A nanobody against dTDP-4-dehydrorhamnose 3,5-epimerase

The starting design was a nanobody modelled against dTDP-4-dehydrorhamnose 3,5-epimerase, an enzyme of bacterial rhamnose synthesis. All structures were computed, and each gain or loss in binding is a prediction that no measurement has checked. Residues are numbered sequentially along each chain, not by an antibody scheme.

Target sequence: MKVAESPLKEVLIIDPNIHGDHRGWFMETYSEASFRKVGINIKFSQDNHSFSSVKGTLRGLHYQTNPKAQTKLVRCTKGSIFDVAVDIREGSPSYGKWFGLELSEDNKKQLLVPKGFAHGFITLTEDAEVQYKVDEFYSPKNDRSIIWDDPTININWPENITPVLSEKDKSAPSLKEAENNFTYGDQ

Starting nanobody: QVQLQESGGGLVQPGGSLRLSCAASGSISDFEYMGWYRQDPGKGRELVALITSRGFTNYAGSVKGRFTISRDNAKNTVYLEMSSLKPEDTAVYYCNALSFGTGDIGERFWGQGTQVTVSS

Modelled complex:
């Protein structure tokens, strides 16, 4: 597998090795040994799977506060999404900055979103499926959101797609008002 | 080895426009993205804009709506159209590209930089 830093230094772009012939392809989507070789020493404890039927389904921006913060390893297994990470660590030189990348069944890329980052995506196709690993269990007490169109973060969502959001995500607080206990330099 | 050459920098008045170009000198058909960073003296490089191979764009919040990044694959060139320029946009602008080559770690390529100065 291959790895690169995104413009948000701790957010990693992962390109898995694909082994193919005339029948199709095989890939290791996660291997502890392969990840360790590139310096990724995360113990994932839960795998999640989502299905979104409507093109333009927007989920996010989501995070869990300490001590239930999550690292996420995200991939799109059917269709295509625009996947986004936002640095929300107080005092970070990239606080409030974001990075987005297409993840699709065709490109097979993954995004590693570390603790201290908010995560979201918008589906670029109908019937999109997303699978992601986390290193911490869901905690309703620590579950938080930031509004998807925050004017300070100012994410460049695809212009030709009308977002469809849950009521919770529509009413999420701004970056300024969100409950957040991440500090740059902490885990 | 791929070389990136920026052009189009210069002195411009506030509110003015510039177009930066970044031409690649080698075969770069497989870049994951190309983009522009800028650097103030004594500070690190900051992302300004990038464009992925599929045409998705990222912009720094401070330039969204004023700057437009585009890619011409036939010319192996990336452009940054800068409008409504402000003194705060004064910096050295660097072209950047990311490739997943043959190694385990992706390779970054940088241009030499082009100066943009916004002042009266």
């Amino acid at each position: 597998m291959k790895v690169a830093e995104s413009p948000l230094k701790e957010v990693l772009i992962i390109d898995p090795n694909i082994h193919g012939d005339h029948r199709g392809w095989f890939m290791e989507t996660y291997s502890e040994a392969s990840f360790r070789k590139v310096g990724i020493n995360i113990k994932f404890s839960q795998d999640n799977h989502s299905f979104s039927s409507v093109k333009g389904t927007l989920r996010g921006l989501h995070y869990q506060t300490n001590p239930k913060a999550q690292t996420k390893l995200v991939r799109c297994t059917k269709g295509s999404i625009f996947d986004v990470a936002v640095d929300i660590r107080e005092g970070s030189p990239s606080y409030g900055k974001w990075f987005g990348l297409e993840l699709s069944e065709d490109n097979k890329k993954q995004l590693l979103v570390p603790k201290g980052f908010a995560h979201g995506f918008i589906t670029l196709t109908e019937d999109a499926e997303v699978q992601y690993k986390v290193d911490e269990f869901y905690s309703p007490k620590n579950d938080r959101s930031i509004i998807w169109d925050d004017p300070t973060i100012n994410i460049n969502w695809p212009e030709n797609i009308t977002p469809v959001l849950s009521e919770k995500d529509k009413s999420a607080p701004s970056l300024k008002e969100a409950e957040n206990n991440f500090t740059y330099g902490d885990q | 080895q791929v070389q990136l050459q920026e052009s189009g920098g210069g002195l411009v008045q506030p509110g003015g426009s510039l177009r930066l170009s970044c031409a690649a000198s080698g075969s770069i058909s497989d870049f994951e993205y190309m983009g522009w960073y800028r650097q103030d003296p004594g500070k690190g490089r900051e992302l300004v804009a990038l464009i992925t191979s599929r045409g998705f764009t990222n912009y720094a919040g401070s330039v969204k709506g004023r700057f437009t990044i585009s890619r011409d694959n036939a010319k192996n060139t990336v452009y940054l159209e800068m409008s409504s320029l402000k003194p705060e946009d004064t910096a050295v602008y660097y072209c950047n590209a990311l490739s997943f080559g043959t190694g385990d770690i992706g390779e970054r390529f940088w241009g030499q930089g082009t100066q943009v100065t916004v002042s009266s």

The nanobody covered two neighboring patches. Its CDR3 ran along the target's N-terminal strand, with the backbones of D104 and G106 hydrogen-bonded to target V3 and the ring of F100 lying against the strand. Its CDR2 sat on the strand from target W98 to E102 and reached the loop around target N156. Between these patches, binder Y33, L47 and L50 gathered around target P7. Two salt bridges joined binder E32 to target K109 and binder R54 to target E102. Each mutant was compared with the baseline, the best design up to that point.

The first mutant was Y33->N/T57->M/N58->S. In CDR1, Y33 had rested on target P7. In CDR2, T57 had hydrogen-bonded to target N156, while N58 had touched target W98 and G100 and bonded to the latter's backbone. The combination was computed to be strongly unfavorable, and no reliable binding pose emerged. Losing an aromatic ring and altering two polar contacts at once may have been too much, but the blame could not be assigned to any one mutation.

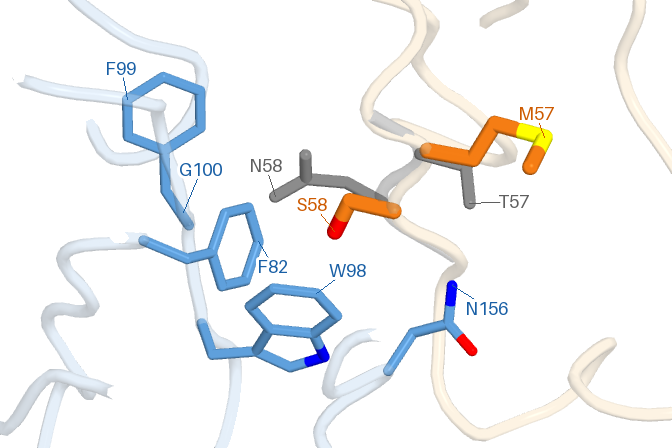
Binder N58->S and T57->M, laid onto the earlier pose near target W98, G100 and N156, with old side chains gray, new ones orange and target residues blue. Dashes in these pictures mark polar contacts in a single prediction; a bond that most other predictions lack is treated as absent in the text.

F56->W/F100->W/G101->V changed both patches. F56 in CDR2 had lain against target F82, E102, L124 and P158. In CDR3, F100 had covered target K2, V3, A4, I13 and D15, and the backbone of G101 had bonded to target K2. This set was computed to be very unfavorable, leaving the nanobody's placement uncertain. All three mutations added bulk, so crowding was plausible, though it could have arisen at any of them.

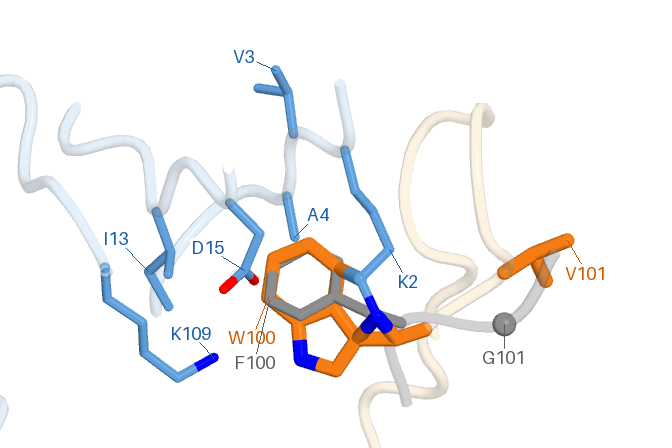
Binder F100->W and G101->V with target K2, V3, A4, I13, D15 and K109.

G103->W replaced a CDR3 glycine that only grazed target K2. The change was computed to be highly unfavorable, with no dependable pose. So slight a contact did not explain the loss. Glycine can adopt backbone angles that other residues resist, and the loop may have needed that freedom here.

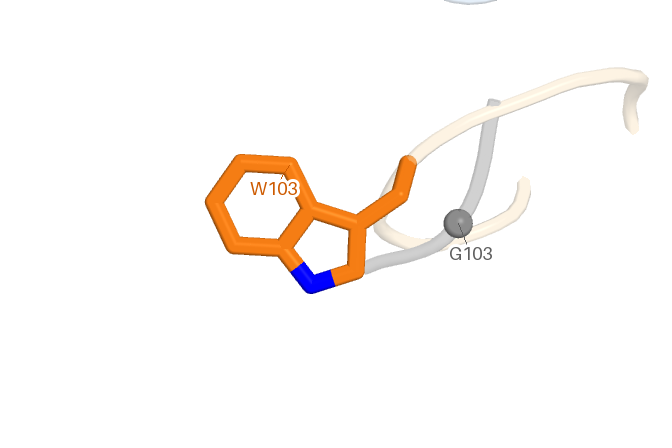
Binder G103->W, with no target residue close enough to be drawn.

F100->D exchanged the CDR3 ring that covered target K2 to A4, I13 and D15 for a small acid. On its own, this was computed to be strongly unfavorable, and the complex could not be modelled with confidence. Aspartate probably left the nonpolar surface of target A4 and I13 uncovered while bringing a like charge toward target D15.

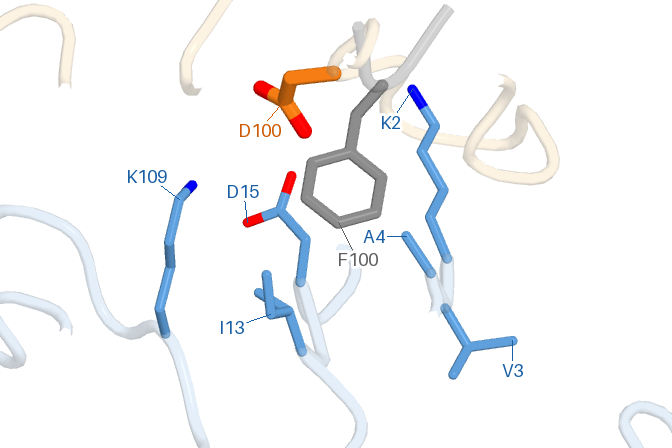
Binder F100->D, laid onto the earlier pose beside target K2, V3, A4, I13, D15 and K109.

Next door, G101->D put an acid where the binder's backbone had bonded to target K2. A large unfavorable effect was computed, and no convincing pose was found. A nearby lysine might seem to invite a salt bridge, but any such attraction apparently could not make up for replacing the glycine.

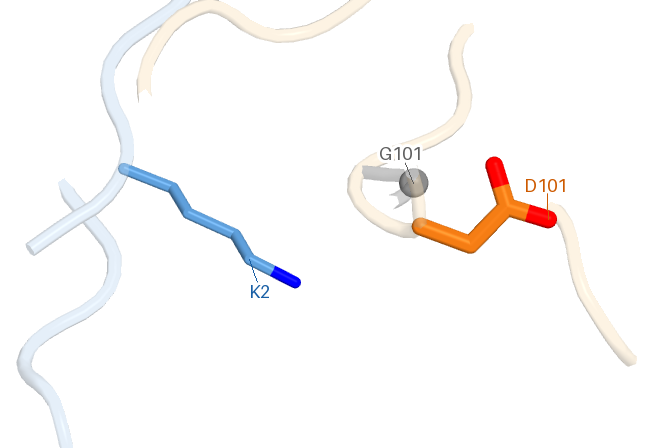
Binder G101->D beside target K2.

L50->M/T57->N/N58->Y reworked CDR2, where L50 had touched target P7 and F99, T57 had bonded to target N156, and N58 had sat on target W98 and G100. Together the mutations were computed to be very unfavorable and gave no trustworthy pose. Tyrosine may have been too large for the space at 58, although the other two mutations could equally have contributed.

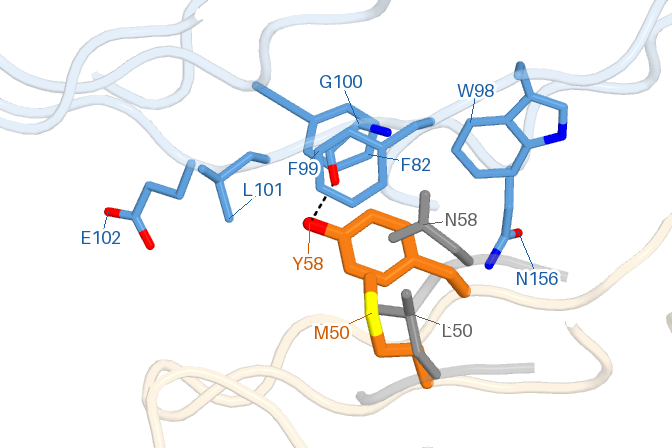
Binder N58->Y and L50->M with target F82, the W98 to E102 strand and N156.

G101->H tried an imidazole ring at the CDR3 glycine whose backbone bonded to target K2. It too was computed to be strongly unfavorable, without a well-defined pose. Two chemically different side chains had now failed here singly, and valine had been part of a failed triple. The simplest inference was that this turn needed glycine's small size or flexibility.

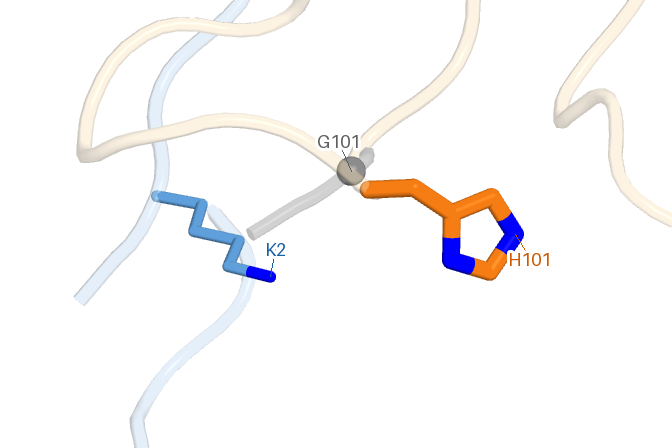
Binder G101->H beside target K2.

N58->Q lengthened by one methylene the CDR2 amide that touched target W98 and bonded to the backbone of target G100. The mutation was computed to be favorable and entered the baseline. Q58 bonded instead to the backbone of target W98 and lay against target W98 and F99. Its neighbors adjusted: binder Y59 lost its contacts with target W98 and N156, and binder K64 moved a hydrogen bond from the backbone of target I155 to that of N154. The longer amide may have let CDR2 settle more comfortably on the strand, even at the cost of some contacts.

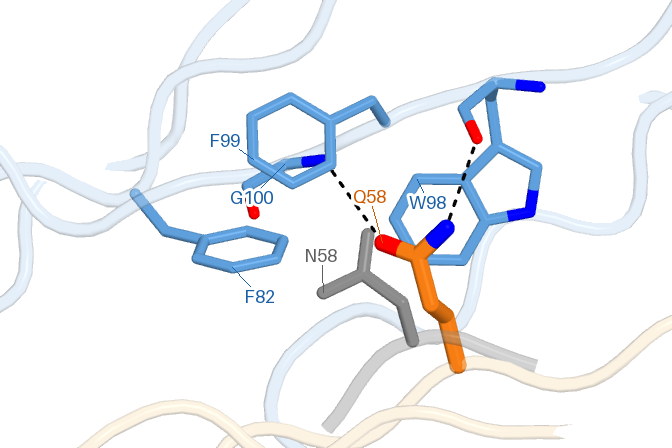
Binder N58->Q with target F82, W98, F99 and G100.

At the end of CDR3, R108->Q removed a charged side chain that had hydrogen-bonded to the backbone of target E5. This was computed to be favorable, and Q108 was carried forward with Q58. The glutamine made only glancing contact with target E5, so the contacts did not account for the gain. Perhaps the arginine's bond had not repaid the cost of ordering and partly desolvating a long, charged side chain.

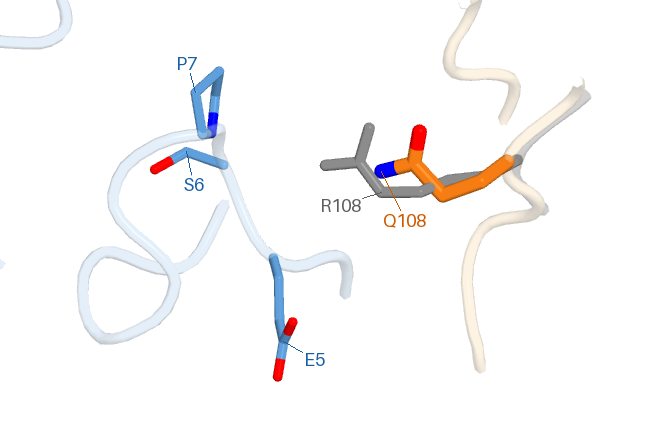
Binder R108->Q near target E5, S6 and P7.

L50->T shortened the CDR2 leucine that leaned on target P7. The result was computed to be highly unfavorable, and the nanobody no longer had a credible pose. Threonine is shorter, more polar and branched close to the backbone, and it probably left a gap in the nonpolar cluster around the proline.

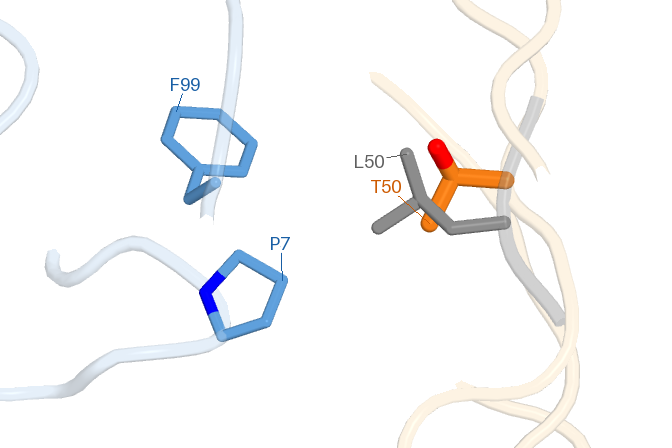
Binder L50->T with target P7 and F99.

T57->A took the hydroxyl from a CDR2 residue that had bonded to target N156 through both side chain and backbone. The effect was computed to be about neutral, and the baseline kept T57. Alanine retained the backbone bond, which suggested that the side-chain bond contributed little.

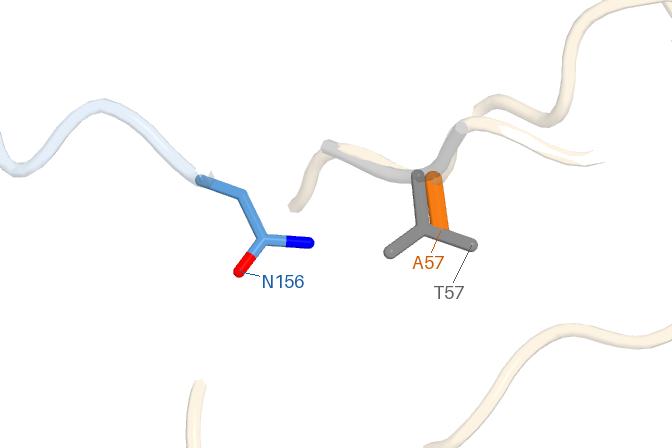
Binder T57->A beside target N156.

Q58->N restored the original CDR2 residue in place of the glutamine bonded to the backbone of target W98, this time with Q108 present. The reversal was computed to be unfavorable, so Q58 stayed. The old network returned, with N58 bonded to the backbone of target G100, binder Y59 back on target W98 and N156, and binder K64 bonded to target I155. Glutamine had now been preferred in two backgrounds, suggesting that the fit of the amide mattered more than the contacts made by Y59.

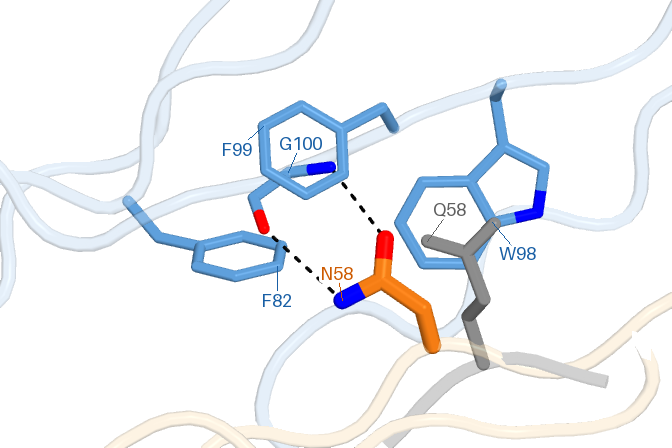
Binder Q58->N with target F82, W98, F99 and G100.

F100->W/D104->E/I105->Y enlarged three CDR3 residues. F100 had covered target K2 to A4, I13 and D15. In this baseline D104 had formed a salt bridge with target K37 as well as its backbone bond to target V3, and I105 had only brushed target V3 and V38. The trio was computed to be favorable, and all three joined the baseline. W100 kept the phenylalanine's contacts and reached target K109. E104 kept both bonds and also lay along target K37, while Y105 settled onto target V3 and V38. The gain probably came from burying more surface without disturbing the backbone pairing, though no single mutation could be credited. Since W100 was accommodated here, the earlier triple containing it had more likely suffered from its other mutations.

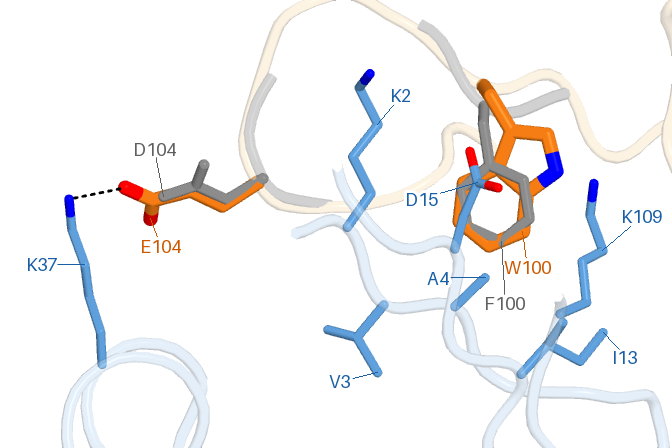
Binder F100->W and D104->E with target K2, V3, A4, I13, D15, K37 and K109.

L98->Y/W100->Y/Y105->L rearranged the rings in CDR3. L98 had touched target A4, W100 had spanned the patch from target K2 to K109, and Y105 had covered target V3 and V38. These mutations were computed to be strongly unfavorable, and no pose could be trusted. Tyrosine at 98 may have crowded target A4, or the smaller residues at 100 and 105 may have given up useful packing. This mutant could not separate the possibilities.

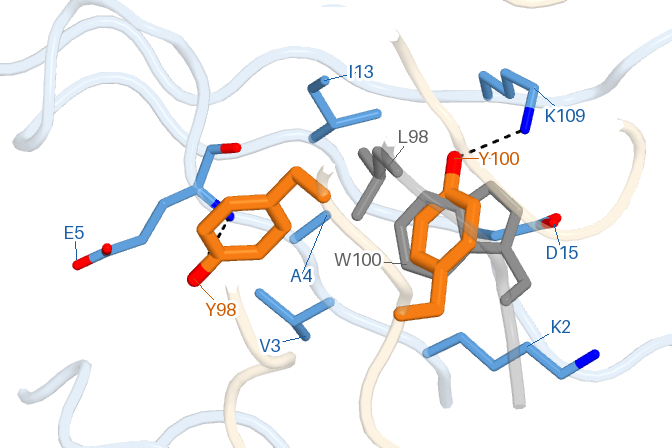
Binder W100->Y and L98->Y with target K2 to E5, I13, D15 and K109.

F56->V trimmed the CDR2 ring that lay against target F82, E102, L124 and P158. It was computed to be unfavorable and was not kept. Of those partners, valine reached only F82. Binder E32 and L50 also lost contact with target L101 and F99, respectively, and T57 lost its backbone bond to target N156. New contacts from binder Q58 to target G100 and from K64 to target N156 did not compensate. The ring seemed both to fill a broad, largely nonpolar patch and to hold the surrounding residues in place.

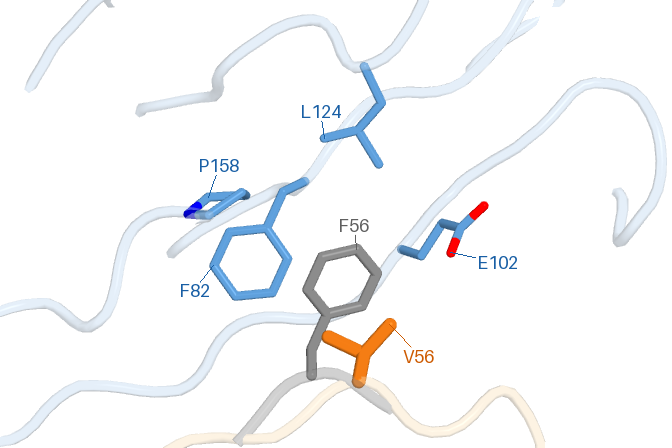
Binder F56->V with target F82, E102, L124 and P158.

Y33->R substituted a flexible cation for the CDR1 ring resting on target P7. This was computed to be very unfavorable, and a reliable pose was lost. Aromatic faces stack well on proline, and neither arginine here nor asparagine in the earlier triple offered one, which may explain the outcome.

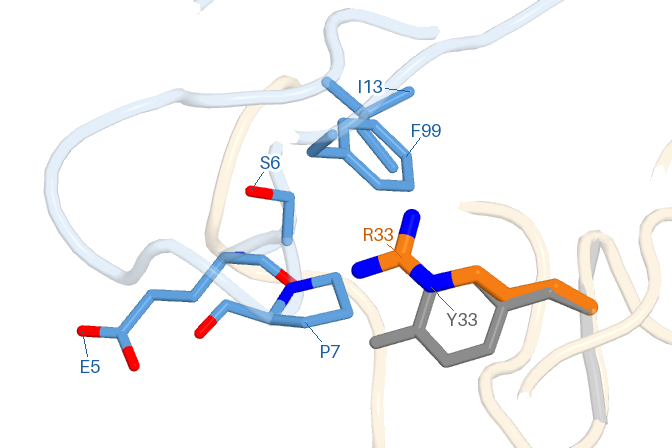
Binder Y33->R, laid onto the earlier pose near target E5, S6, P7, I13 and F99.

The best design overall was N58->Q/F100->W/D104->E/I105->Y/R108->Q. Relative to the start it was computed to be strongly favorable, and its interface was predicted with confidence.

Final nanobody: QVQLQESGGGLVQPGGSLRLSCAASGSISDFEYMGWYRQDPGKGRELVALITSRGFTQYAGSVKGRFTISRDNAKNTVYLEMSSLKPEDTAVYYCNALSWGTGEYGEQFWGQGTQVTVSS

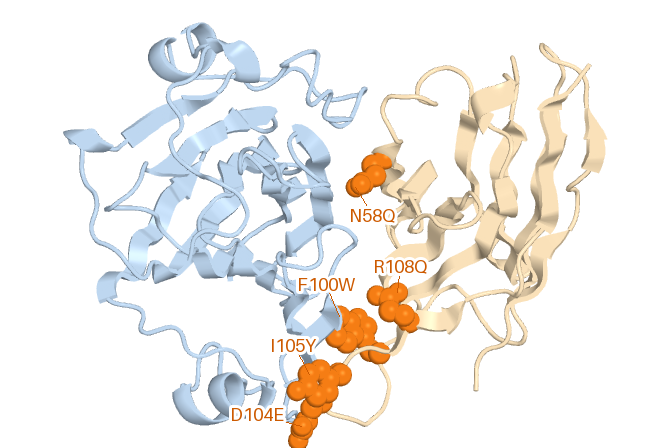
The whole final complex, with the target pale blue, the binder pale orange and the side chains that differ from the start as orange spheres.

For this target, the predictions favored a CDR3 paired by its backbone to target V3, with a large aromatic at binder 100 and glycines retained at 101 and 103. W100, E104 and Y105 were favored as a group, extending the interface over target K109, K37 and V38. Target P7 was best served by the aromatic Y33 and the nonpolar L50, and the patch around target F82, L124 and P158 by the ring of F56. Glutamine was preferred to asparagine at binder 58 and to arginine at 108, while the hydroxyl at 57 appeared dispensable. The salt bridges from binder E32 and R54 persisted but were never tested. The changes to avoid, by these predictions, were replacing either of those glycines, putting a charge at binder 33 or 100, and shrinking the nonpolar side chains at 50 or 56.